Mutating a nanobody against a cysteine methyltransferase

A tryptophan in a loop near the N terminus offers a broad aromatic surface at one side of this site on a Micrococcales cysteine methyltransferase. Helices bearing alanines and charged residues make up much of the rest.

Target sequence: MRTRRWRWTLSTDTTTHTDPTLETAPERQRLRAAVVKTMRSVPAGRVATYGDIAEAVGIGARQAGRLVAQESDSGPWWRIVYADGTAAHCHGGTAPELLRSEGVGFRRQRVDMTRFRIGA

Starting nanobody: QVQLQESGGGLVQAGGSLRLSCAASGNIRRIAAMGWYRQAPGKEREFVASIYWFGGTDYADSVKGRFTISRDNAKNTVYLQMNSLKPEDTAVYYCAVDLLGGGPGVDGVDYWGQGTQVTVSS

Predicted structure:
């Protein structure tokens, strides 16, 4: 069996979340999934900020940061950076090496956000 | 409800090209991914290509280098440019959409198109 990559599977659930202050267990799972999907959507050679993730999902930036960290084994966590271009600190500080291997450029030890942030 | 309208299928000689389109309409909010699956007679539906919210793409190994997925966000439309077509690409091609707030899983399709036939003759 080949190793699974992130790919779509069938879903028929049409329920949506509307209020993060009244989260239920199914709503927490939807927020996790939305964060993972959004993180996976960042192409190699580009970065997004935790704020970009937060805006896409409709949550606060601190919550987006916690969910990206919790789901780091489910997507390209190294492509999610702080607003100033600082790479993620987790996984032994390996994010800069992963980003450089994807062709992401740095200035003063931070990602060059003017060139490599999604939408730049 | 989201409606998907595929177009661009047809009959083409081996080595030829086709461009599929899929326009999404209705109550669309945030599209996590749009893409294409295909199903040949007697086979299971298989993944072909997808494009994600921030522009990342993914392709089945069998189509890499020959097929290119792209989108027009203003029109909520995804395109599949199929070059160097082979008889084994013959299938019904289905548009698929996954919404960010749709299902509880990280991988899933919320809506399917009706399919468009692609036939590649030798």

Numbering runs sequentially along each chain, without an antibody scheme, and residues are the binder's unless marked as the target's. All structures and binding effects here, however reasonable, are computed rather than measured. Each design is built on the best so far, called the baseline.

The first design is Y52F+A96R+D107N. Y52, in CDR2, packs against target W6, W8 and S41. In CDR3, A96 has no steady contact and D107 grazes target R7 and W8. Once these mutations are made, the predicted interaction is severely undermined. No reliable pose emerges, so the lost hydroxyl cannot be separated from the two charge changes.

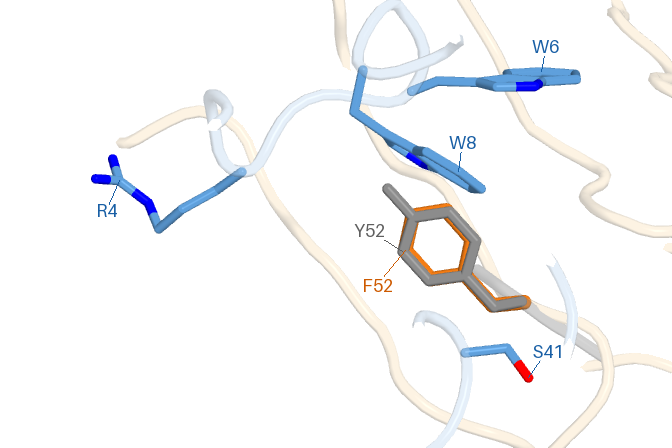
Y52F beside target W6, W8 and S41, with the old side chain gray, the new one orange and the target blue. Throughout, dashed lines are the polar contacts of just the one model drawn; only those that persist from model to model count as bonds in the text.

In A33L+G56Y, the CDR1 alanine barely reaches target W8, while the CDR2 glycine shares a backbone hydrogen bond with target S41. Relative to the baseline, the pair seems to strongly disfavor the modelled complex. The binder cannot be placed with confidence, and either larger side chain may crowd the interface.

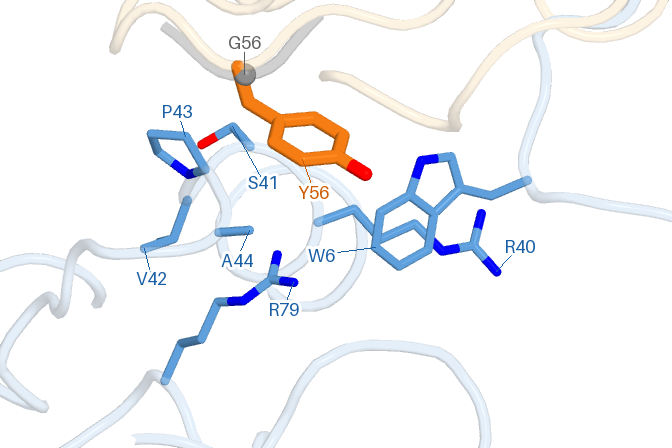
G56Y laid onto the baseline pose, near target R40, S41 and P43.

G105S changes a CDR3 glycine that brushes target A33 and K37. It is predicted to reduce affinity greatly, leaving no dependable pose. Glycine permits backbone angles that other residues resist, which this loop may need.

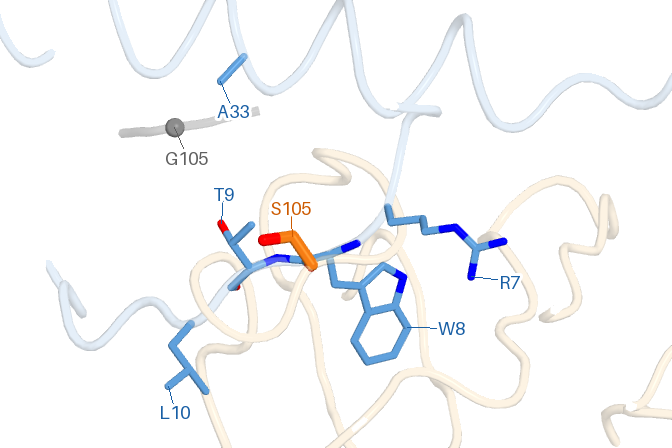
G105S laid onto the baseline pose, with target W8, T9 and A33.

F54Y+Y59D alters CDR2. F54 nestles among target T38, S41, V42, D52 and I118 and bonds to S41 through its backbone; the Y59 backbone bonds to target R7. Under these mutations, expected affinity moves sharply downward, and the pose is uncertain. Burying a hydroxyl at 54 could be costly, though the new aspartate may also contribute.

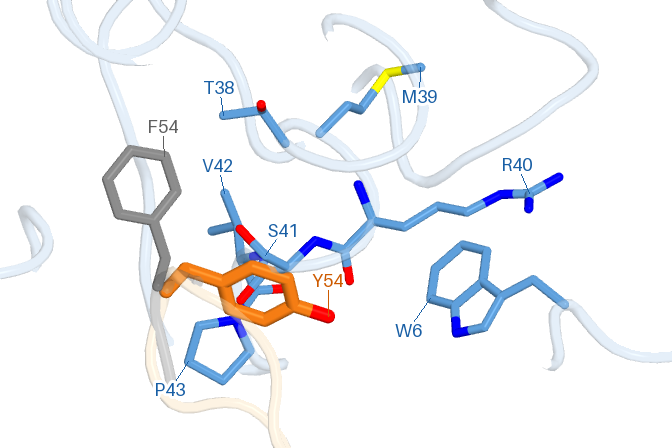
F54Y laid onto the baseline pose, near target T38, S41 and V42.

F54I+V97G+G102H replaces the same ring along with two CDR3 residues: V97, which has no steady contact, and G102, which skims target R30. Once they are replaced, the modelled interaction is much weaker, with no credible pose. Isoleucine may fill the ring's space poorly, or CDR3 may change shape.

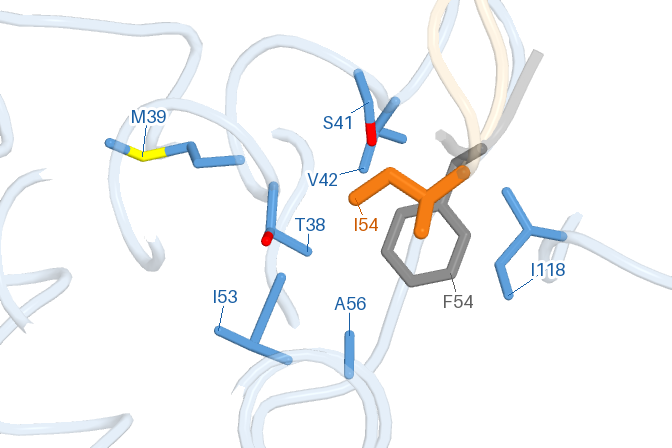
F54I laid onto the baseline pose, among target T38, V42 and I118.

G102S changes only that glycine near target R30. Relative to the baseline, it seems to heavily disfavor the predicted complex, which again has no settled arrangement. So light a contact explains little, and a backbone requirement for glycine is more plausible.

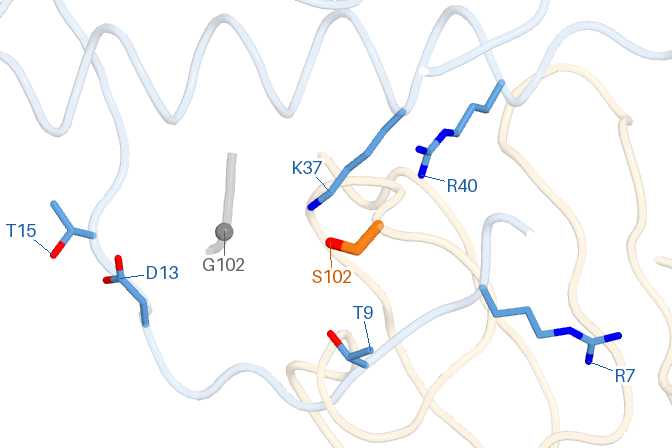
G102S laid onto the baseline pose, with target D13, K37 and R40.

W53I replaces a CDR2 tryptophan resting on target A56. It is predicted to enhance affinity and becomes the baseline. The pose shifts, and I53 packs on target T38. A32 gains target W8, and Y52 packs on target R7 and bonds to its backbone, while V106 leaves target A33 and V36. The smaller hydrophobic side chain probably lets CDR2 settle differently against the helix.

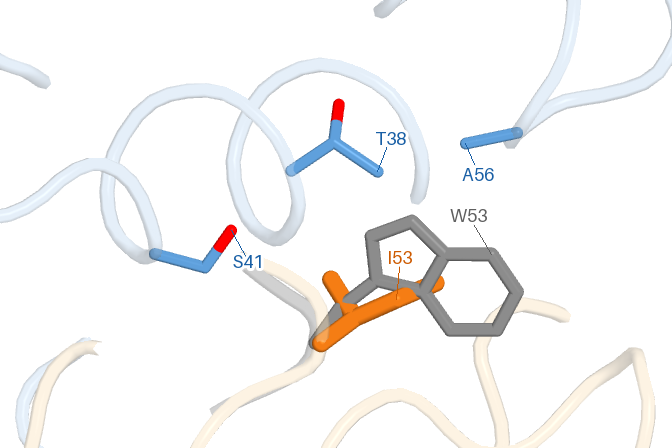
W53I with target T38, S41 and A56.

M34Q+Y52Q changes a CDR1 methionine that grazes target W6, and the tyrosine now touching target W6, R7, W8 and S41. Under this pair, computed affinity moves downward. Q34 still grazes W6, but Q52 keeps only S41. T57 loses its bond to target R7, and D98 its contacts with target W8. Glutamine probably cannot supply the flat surface that supports the target's loop.

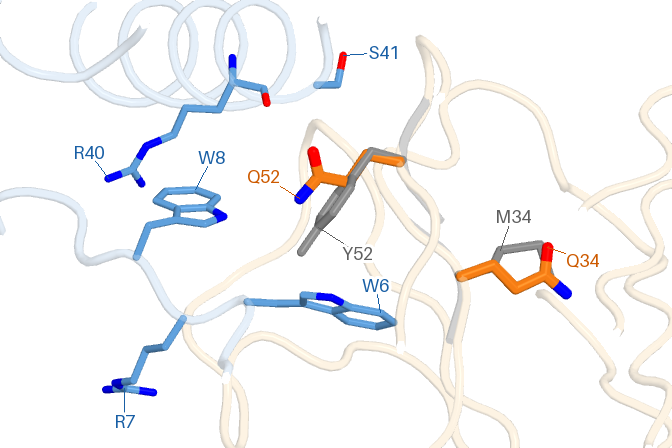
M34Q+Y52Q beside target W6, R7, W8 and S41.

G56A+G103T+P104G changes the glycine bonded to target S41 and two CDR3 residues without steady contacts. Once these mutations are made, the predicted interaction is greatly strengthened, and all are carried forward. A56 keeps the backbone bond and adds packing on target S41 and P43, while T103 and G104 still make no steady contact. The methyl group may fill a small gap and the CDR3 mutations may reshape their loop, but their shares are unresolved.

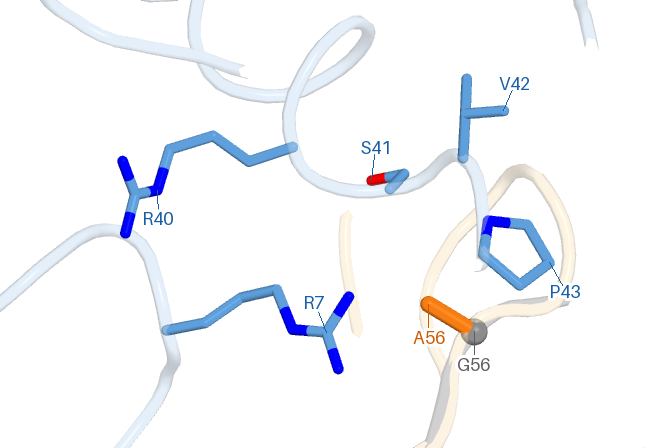
G56A next to target S41, V42 and P43.

D107T replaces an aspartate that now packs on target R5 and forms a salt bridge with it. Relative to the baseline, it seems to leave predicted complex formation essentially unaffected, and it is not kept. T107 merely brushes target T9. The salt bridge apparently adds little, perhaps because water competes for both charges.

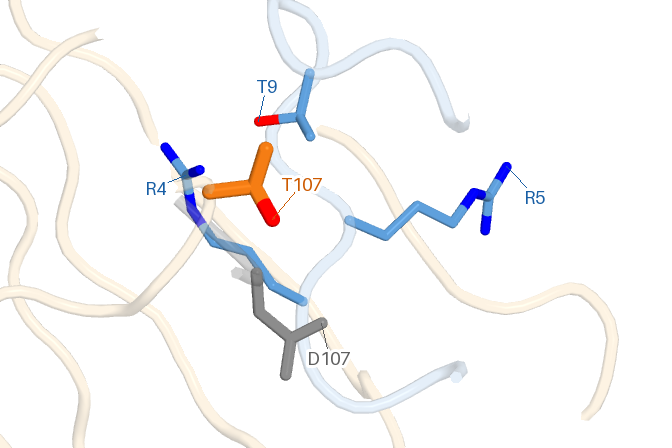
D107T with target R4, R5 and T9.

G35A+Y52I+G108Q combines the tyrosine lying against the target's loop with two glycines: G35 in CDR1 grazes target W6, and G108 in CDR3 bonds to it through the backbone. The combination is predicted to reduce affinity steeply, and yields no trustworthy pose. Losing the ring or crowding either glycine site could be responsible.

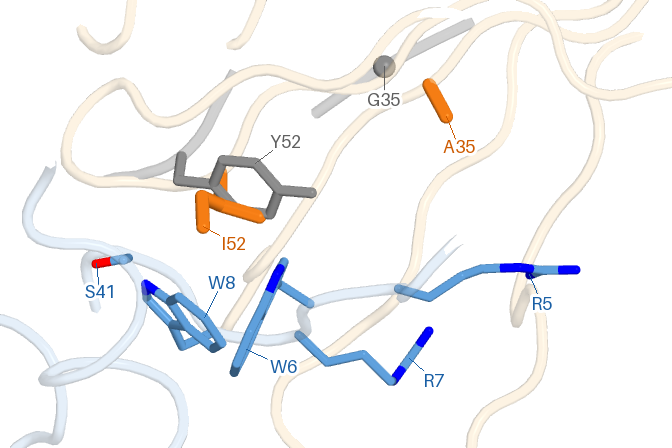
G35A+Y52I near target W6, R7 and W8.

In Y59F+D98M, the tyrosine's backbone currently bonds to target R4. The CDR3 aspartate packs on target W6 and W8, hydrogen-bonds to W8 and forms a salt bridge with target K37. Under these mutations, predicted affinity moves upward, giving a new baseline. F59 only grazes target R5 and R7, while M98 packs on W8 and K37. As the pose shifts, R30 packs on target A56 and bonds to the backbone of target E55 and A56; A32 leaves W8 and Y52 leaves R7. Methionine may suit the indole ring and lysine's hydrocarbon stem, although neither mutation is tested alone.

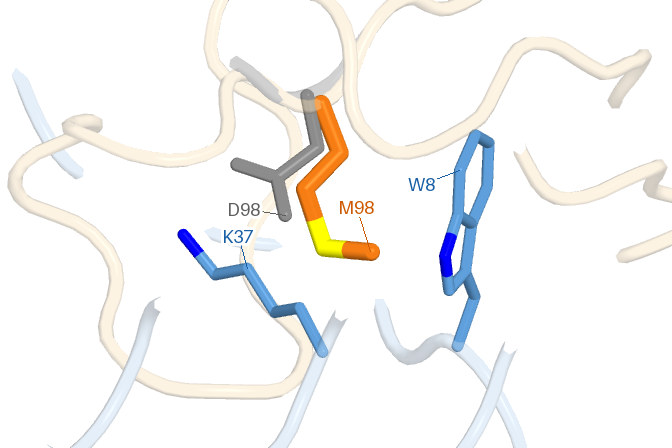
D98M with target W8 and K37, the old binder laid onto the new pose.

T103G restores glycine at a position with no steady target contact. Once it is made, the modelled interaction is badly undermined. G103 also lacks steady contacts, but the pose shifts and R30 loses its hold on target E55 and A56. Threonine, with its branched side chain, may restrain CDR3 and so position the binder indirectly.

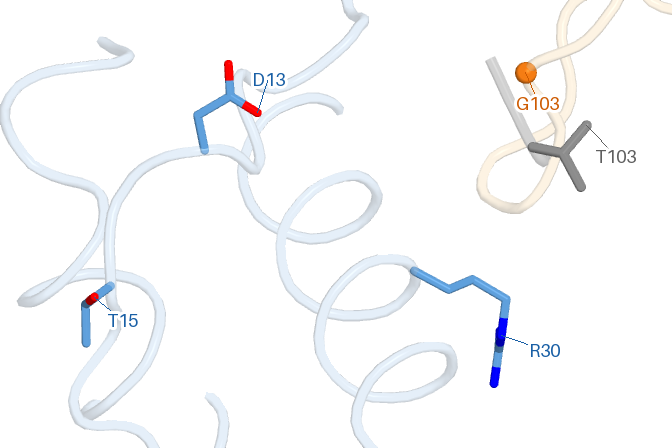
T103G with target D13, T15 and R30.

F54T+L100V+D107Y changes three contacting residues. F54 packs on target T38, S41, V42 and I118. L100, in CDR3, packs on target A34 and bonds through its backbone to target K37, and D107 pairs its backbone with target T9. Relative to the baseline, the trio seems to strongly disfavor the computed complex, and no clear pose results. Shorter side chains at 54 and 100 may leave gaps, or the tyrosine may intrude.

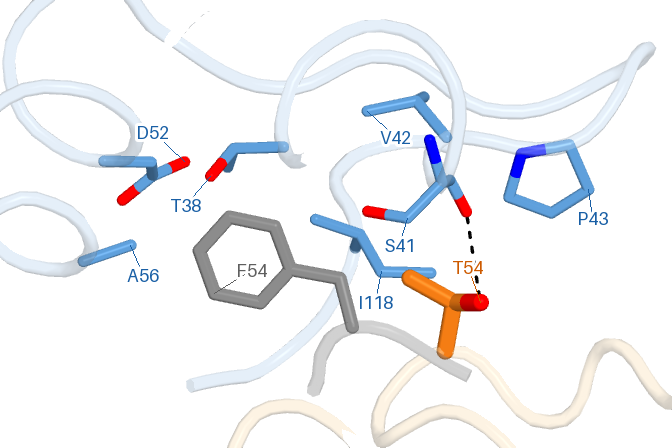
F54T among target T38, S41, V42 and I118.

R30I+G102A+D107G replaces the CDR1 arginine bonded to target E55 and A56, the glycine skimming target R30 and K37, and the aspartate paired with target T9. It is predicted to reduce affinity markedly, with no convincing pose. Isoleucine cannot donate arginine's side-chain hydrogen bonds, and both other mutations alter CDR3 flexibility, so the cause remains open.

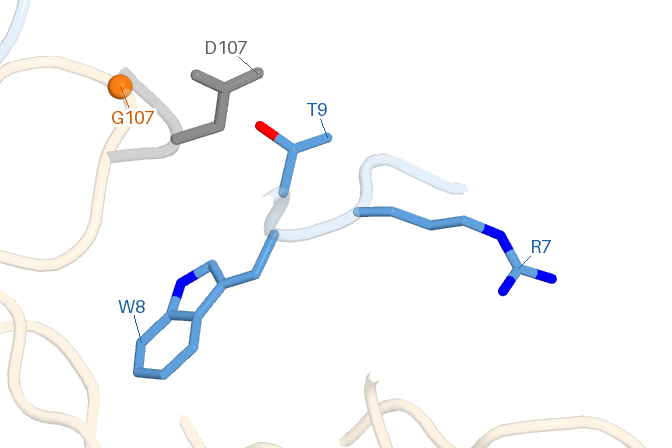
D107G laid onto the baseline pose, near target R7, W8 and T9.

The best design overall carries W53I+G56A+Y59F+D98M+G103T+P104G. It has a confidently modelled interface and is predicted to bind far better than the starting nanobody.

Final nanobody: QVQLQESGGGLVQAGGSLRLSCAASGNIRRIAAMGWYRQAPGKEREFVASIYIFGATDFADSVKGRFTISRDNAKNTVYLQMNSLKPEDTAVYYCAVMLLGGTGGVDGVDYWGQGTQVTVSS

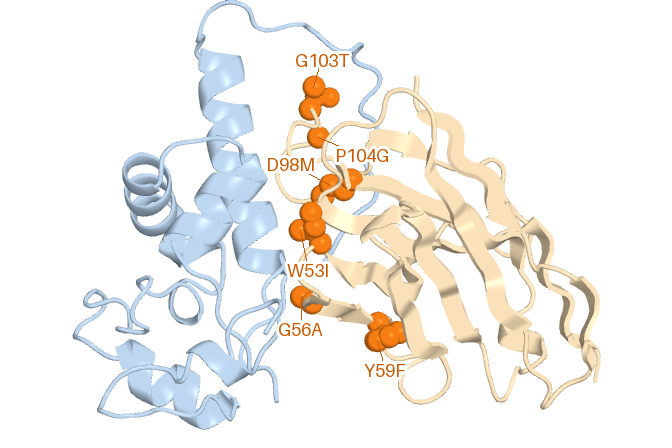
The final complex, with the target pale blue, the binder pale orange and the mutated side chains as orange spheres.

The predictions favor a largely nonpolar cradle for target W8, formed by A33, Y37, S50, A96 and M98, with a hydrogen bond from Y52. Framework residues Y37, R45 and W112 cover target L10. Around target T38, S41 and P43, the favored CDR2 has a compact hydrophobic residue at 53, phenylalanine at 54 and alanine at 56. Binder backbone groups bond to target K37 and S41, L100 and V106 pack along that helix, and arginine at 30 reaches the backbone of target E55 and A56.

The predictions also favor threonine at 103 and glycine at 102 and 105, probably for loop shape, whereas the charge at 107 appears dispensable in the pose where it is tested alone. They argue against serine at 102 or 105 and glycine at 103. Replacing Y52 or F54, or adding a large side chain at 56, also looks risky, though that evidence comes only from combined mutations.